Side-chain changes in a minibinder against a DUF3223 domain-containing protein

The target is a DUF3223 domain-containing protein from Stenotrophomonas.

Target sequence, possibly one domain of the protein: MIVIRFERIREDEDLGWLVDEYFDYIHDVADRMPPELRDFAVRSEHYQLQGKYSLHDSRMRSFAIRKEPTEGEGVSNATSVDVIFLDQLFEHEFSLHYGGVSSFVVTEGDLPTRRATDVLMHEISVLSKCNFRHVVRFDGGGGYAVEFSSFNRKLDLTVGN

Starting minibinder, 63 residues: SMTAKELLEKLIEFFRTGKGTVELLDADVDELIVRYDYDPNTVGIPIKSKDLPEPVEVIVPRR

Co-folded model of the target and the binder:
């Protein structure tokens, strides 16, 4: 069973989220990421306490799993996952698209009063040349982990979605 | 692999109890969406599969 936990980001009772080890790692492995993932992973704006580009304190609105047709009659089907977050002010949607997905695992929190899909923090890892992991932890102990080979992100206004 | 019906039953139990971990790539579905923008006590699960005559959406109680 896959455990949804961080390998490098730490939570300290007094100091909050300790991210220095993580960003040292990210800078060390950035050249092994596709450009879209690298640009996302290295930018502090996606981790900071406020801002429309940050996953911190955003809320997951939905996730979608789709089987993507290949152009030929390939033996394997490509799988994609799209996750949509609402920012802290509910003014924008931040969408993450994971392509070539080999694993997607979701856990609910174990606290009965928690209904939140509010994001606490998230972490990216390089697993191999063409395989990456994104772990997202929610308030209340839930989260998801996804393993994928391609990545895109998009920011939109929340009107009409 | 799991049928669309079996996956849906597993997700209903997962959301009803708030326990466990769900591995979502084991099912033979074309599209599965989980929506959290309903009230805090429910999720919506629209699903499409070749095994279903029409796409369905299930509203599931959440612990």
């Amino acid at each position: 069973m896959i455990v949804i936990r961080f390998e490098r980001i730490r939570e300290d009772e007094d100091l909050g989220w300790l991210v220095d080890e993580y960003f040292d790692y990210i800078h060390d492995v950035a050249d092994r990421m596709p450009p879209e993932l690298r640009d996302f992973a290295v930018r502090s704006e996606h981790y900071q306490l406020q801002g429309k580009y940050s996953l911190h304190d955003s809320r997951m609105r939905s996730f979608a799993i789709r089987k993507e047709p290949t152009e030929g009659e390939g033996v394997s089907n490509a799988t994609s996952v799209d996750v949509i977050f609402l920012d802290q002010l509910f003014e924008h949607e931040f969408s993450l698209h994971y392509g070539g997905v080999s694993s997607f695992v979701v856990t609910e929190g174990d606290l009965p009063t928690r209904r939140a899909t509010d994001v606490l923090m998230h972490e990216i890892s390089v697993l191999s040349k063409c395989n990456f992991r994104h772990v997202v932890r929610f308030d209340g102990g839930g989260g998801y982990a996804v393993e994928f080979s391609s990545f895109n992100r998009k920011l939109d206004l929340t009107v009409g979605n | 692999s799991m049928t669309a019906k079996e996956l849906l039953e597993k997700l209903i139990e997962f959301f009803r109890t708030g326990k466990g971990t769900v591995e979502l790539l084991d099912a033979d579905v074309d599209e599965l969406i989980v929506r959290y923008d309903y009230d805090p006590n429910t999720v919506g699960i629209p699903i499409k599969s070749k095994d279903l005559p029409e796409p369905v959406e299930v509203i599931v109680p959440r612990r």

All structures and binding outcomes here are computed predictions, with no experimental support.

The first step makes Y36F in the binder's first strand, and the starting design is predicted to remain the better binder. Y36 lies against target M60, R61, F63 and T117, and its backbone hydrogen-bonds with R61. Phenylalanine keeps the ring, yet the variant cannot be placed reliably on the target. The missing hydroxyl therefore seems to matter, although the contacts do not show why.

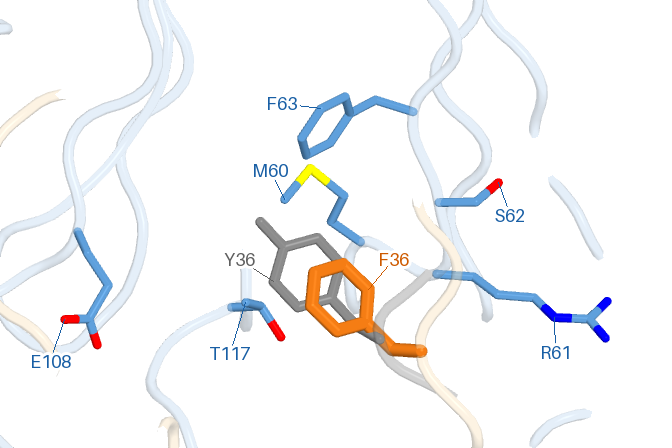
Y36F beside target M60, R61, F63 and T117, with the old side chain gray, the new one orange and target residues blue. Each close-up shows one of several predicted models, with close polar atoms joined by dashes; the description keeps to bonds found in a majority of the models.

The L32P change, in the same strand, is predicted to hurt binding severely. L32 pairs backbone to backbone with target I65, whereas the variant finds no dependable binding position. Proline lacks an amide hydrogen and restricts the backbone, so it probably disrupts the pairing between binder and target strands.

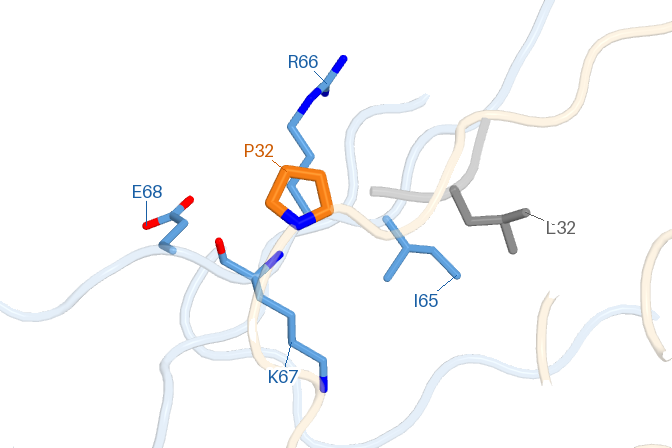
L32P laid onto the earlier pose, near target I65, R66 and K67.

Taken together, L25F and V34S amount to a large predicted setback. Binder loop residue L25 rests on target V101 through F104, while strand residue V34 touches target F63 and shares backbone hydrogen bonding with it. No convincing complex emerges. One change adds bulk and the other removes nonpolar surface, and this step cannot separate their effects.

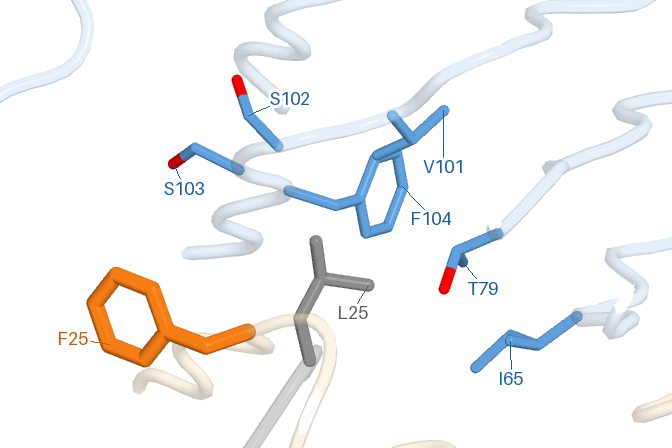
L25F near target I65 and V101 through F104.

With V34L alone, the starting design is again expected to bind better. Leucine preserves the hydrophobic character that suits target F63, but the variant's placement is uncertain. Valine is shorter and branches next to the backbone, a shape that favors strands, so hydrophobicity alone appears insufficient here.

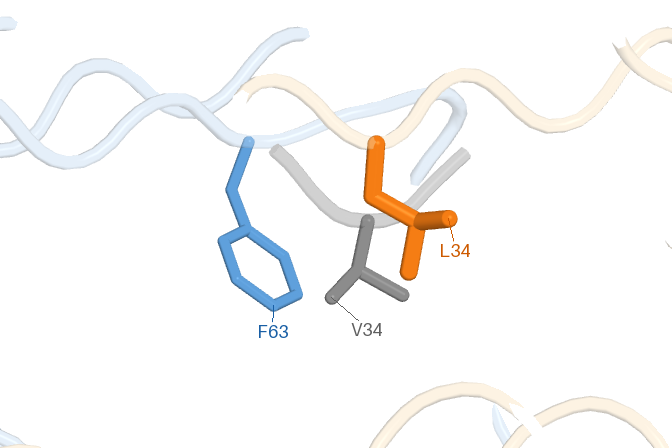
V34L beside target F63.

The V56E change, in the binder's third strand, is predicted to weaken binding. V56 has no persistent contact with the target, so the interface does not explain why the variant lacks a reliable pose. A charge replacing a nonpolar strand residue may unsettle the binder's own fold.

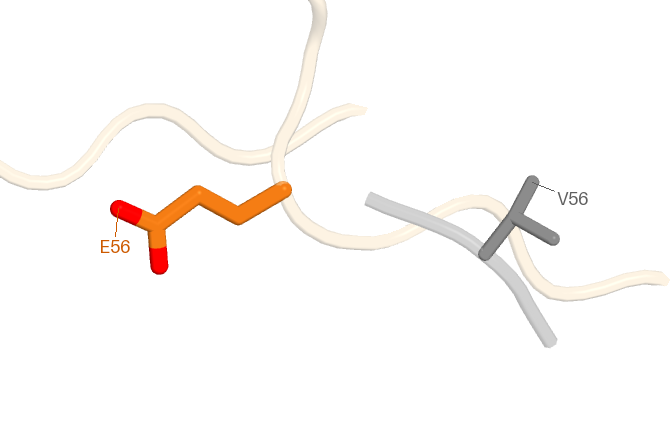
V56E laid onto the earlier pose, with no target residue close enough to draw.

The next step pairs E23Q with L24K, and the computed result is a setback. In this binder loop, E23 touches target V105, while L24 sits among F63, I65, F104 and V106 and hydrogen-bonds with F104 through the backbone. The variant has no trustworthy pose. A charged lysine would suit that hydrophobic patch poorly, although a contribution from E23Q cannot be excluded.

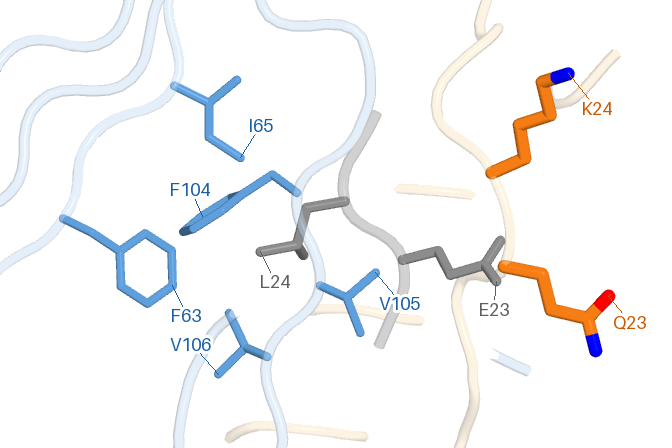
E23Q and L24K laid onto the earlier pose, near target F63, I65, F104, V105 and V106.

If V34S is made by itself, the starting design is predicted to be by far the better binder. Serine offers little nonpolar surface to target F63 and supports a strand less well than valine, which may explain why no dependable complex forms. This change is enough to account for the earlier loss with L25F, whose own effect remains unknown.

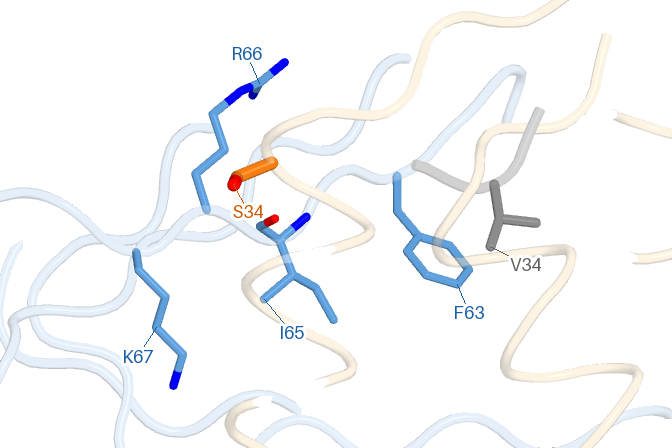
V34S laid onto the earlier pose, near target F63, I65, R66 and K67.

The R16K change, in the binder's first helix, is predicted to help binding. Neither arginine nor lysine makes lasting contact with the target, and both are positively charged. Elsewhere, binder E23 gains hydrogen bonds to target S103 and the backbone of F104. Any link is indirect, and the contacts do not reveal it. The R16K design becomes the current lead.

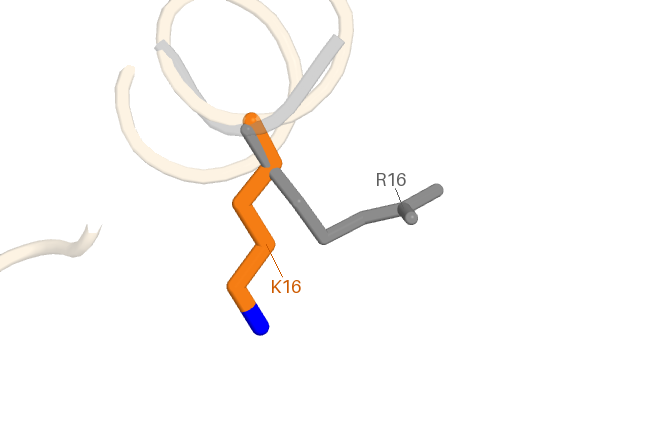
R16K, with no target residue close enough to draw.

For D37P, the prediction is a large setback against the current lead. D37, in the loop just after the binder's first strand, forms a salt bridge with target R61, and the proline variant cannot be positioned with confidence. Proline removes the charge but also constrains the backbone beside Y36, so the loss need not come from the salt bridge.

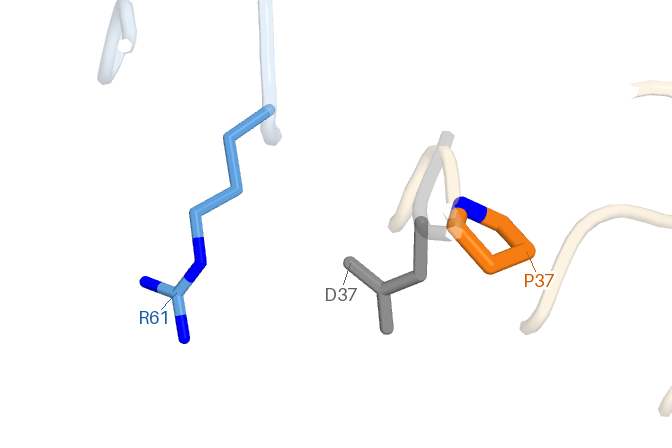
D37P beside target R61.

With R35F, the current lead is predicted to be outperformed by a wide margin. In the binder's first strand, R35 only grazes target R61 and S62, and in the starting design its charge lies close to the like charge of R61. F35 instead settles against S62, while binder R63 gains packing and a hydrogen bond at target D110. The ring plausibly supplies better contact while removing a repulsion. R35F is carried forward.

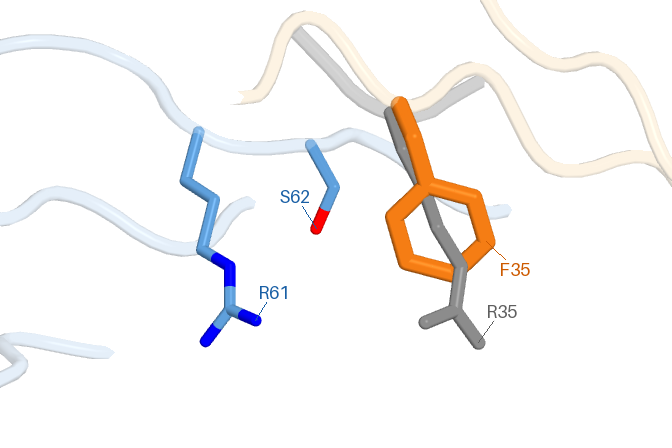
R35F beside target R61 and S62.

The combined G18Y and E23L change is predicted to hurt binding greatly. Binder loop residue G18 only brushes target E108, G109 and D110, while E23 touches V105 and hydrogen-bonds to S103 and F104. The variant yields no credible pose. Tyrosine may crowd the loop or deny it a shape open to glycine, and leucine cannot make glutamate's side-chain hydrogen bonds, but neither change is tested alone.

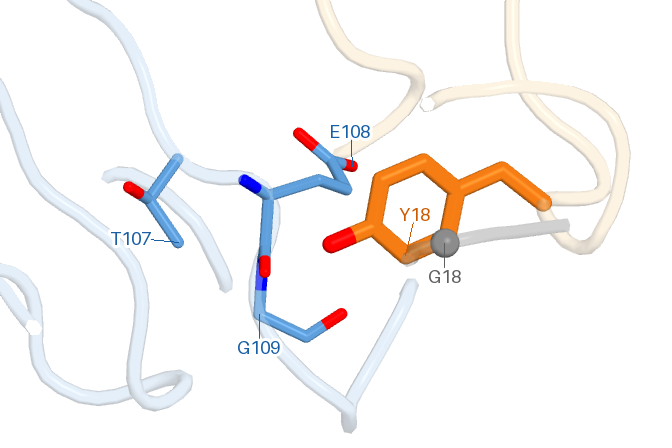
G18Y and E23L laid onto the earlier pose, near target T107, E108 and G109.

The V34Y step is a large predicted setback. Where valine fits against target F63, tyrosine introduces a much larger ring, and the complex becomes uncertain. With serine, leucine and tyrosine all faring worse, this binder position appears to need valine's combination of compactness, hydrophobicity and preference for strands.

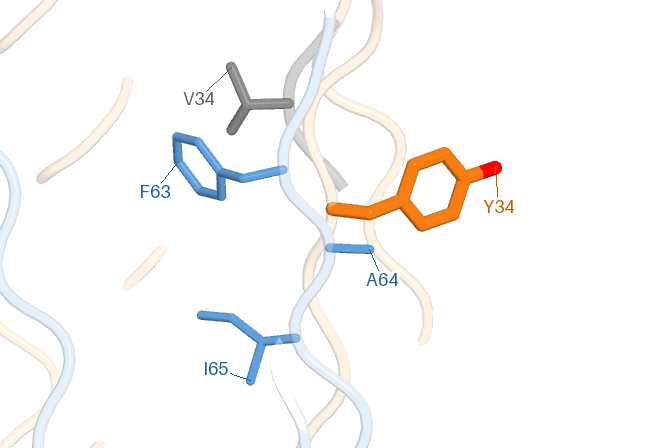
V34Y laid onto the earlier pose, near target F63, A64 and I65.

If V29I and G44T are made together, the result is expected to outperform the current lead. Binder loop residue V29 scarcely reaches target K67, whereas the larger I29 packs against I65. Position 44, in the second strand, has no lasting target contact as either residue. Binder Y38 also comes to rest on target R59, while the E23 hydrogen bonds and the D37 salt bridge disappear, suggesting that these are dispensable. Isoleucine may extend the hydrophobic contact and threonine may steady its strand, but the credit cannot be divided. Both changes are kept.

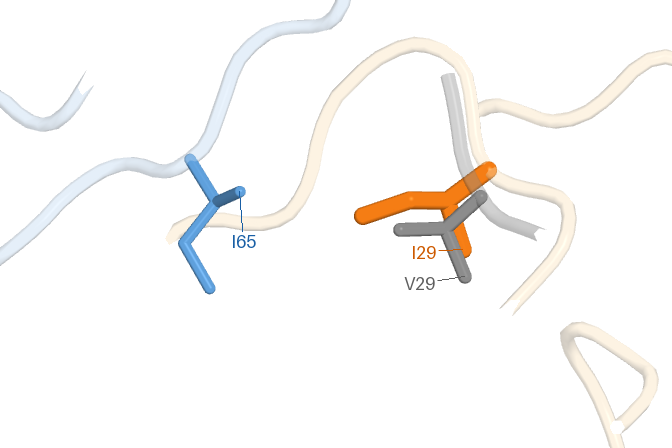
V29I beside target I65.

The E23P change is predicted to help binding. E23 touches target V105, but P23 makes no sustained target contact. The binder also loses the packing of F14 on V106, the hydrogen bond from T21 to T107 and the backbone pairing of V22 with V106. The contacts thus do not explain the gain, though proline might hold the loop in a shape that presents L24 and L25 well. E23P joins the current lead.

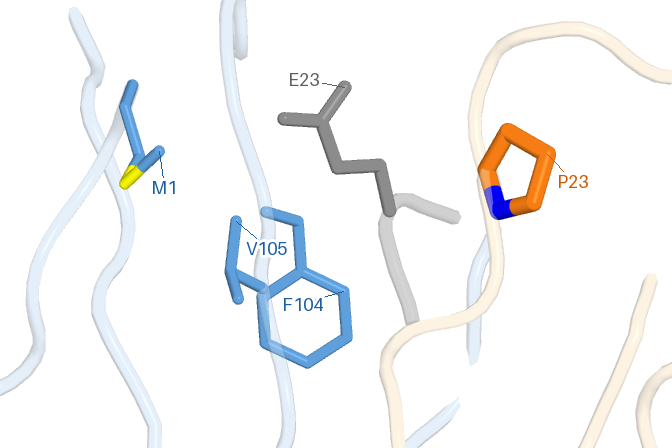
E23P near target M1, F104 and V105.

For F35S, the computed outcome is a setback. The phenylalanine lies against target S62, whereas serine makes only glancing contact with R61 and S62. Binder L32 gains packing on target I65, but binder N41 loses its hydrogen bond to T113. Since serine also avoids arginine's charge, the comparison suggests that the ring contributes something beyond removing repulsion. F35 stays.

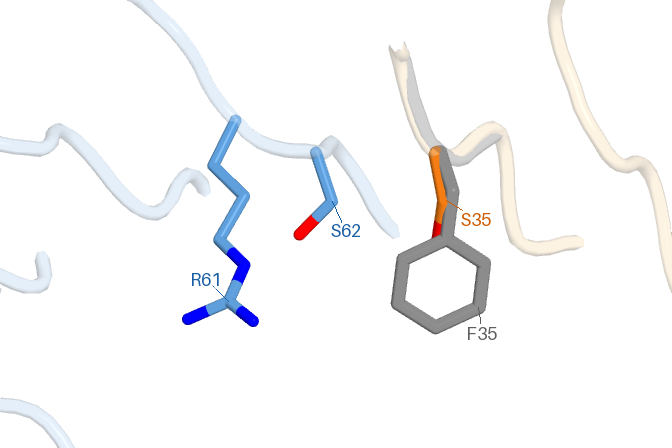
F35S beside target R61 and S62.

With Y38Q, the current lead is predicted to be roughly matched. Binder loop residue Y38 lies against target R59, a contact that glutamine does not maintain. Binder D37 regains its packing and salt bridge with R61, while N41 and R63 lose hydrogen bonds to target T113 and G109, respectively. These shifts may offset one another, and Y38 is retained.

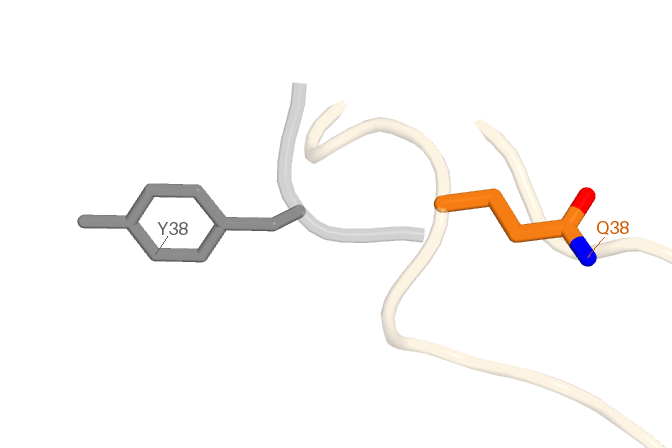
Y38Q, with the old binder laid onto the new pose and no target residue close enough to draw.

The best design overall carries R16K, E23P, V29I, R35F and G44T. It has a confidently modelled interface and is predicted to bind far better than the starting design.

Final sequence: SMTAKELLEKLIEFFKTGKGTVPLLDADIDELIVFYDYDPNTVTIPIKSKDLPEPVEVIVPRR

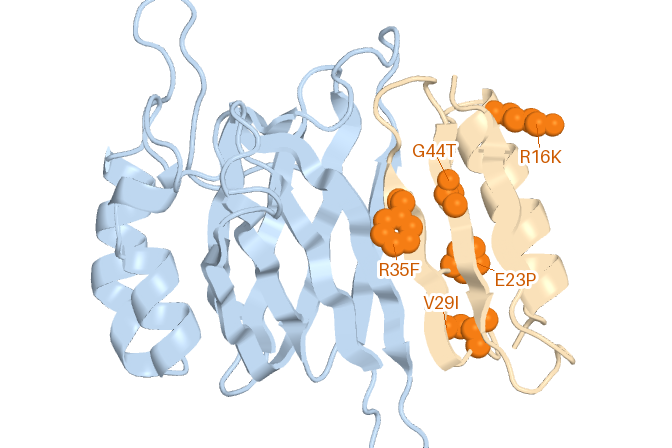
The final complex, with the target pale blue, the binder pale orange and side chains that differ from the start as orange spheres.

Against this target, the predictions favor a binder strand whose backbone, at D30, L32, V34 and Y36, pairs with target K67, I65, F63 and R61. Along it they favor compact valine at 34 against F63, an uncharged aromatic ring at 35 against S62, and tyrosine over phenylalanine at 36. Binder L24 and L25 cover the largely hydrophobic patch around target F63, I65 and F104, and F14 and F15 lie against E108. Salt bridges from binder E31 to target R66 and from binder R62 to target E108 persist from start to finish, although none of the steps tests them or the two helix phenylalanines.

The predictions also favor proline over glutamate at binder position 23, lysine at 16, and I29 together with T44, while position 38 tolerates glutamine. They argue against proline at 32 or 37, a smaller or bulkier residue at 34, and glutamate at 56. Less certainly, they discourage a positive charge facing target R61, lysine in the hydrophobic patch at 24, and a large side chain at 18.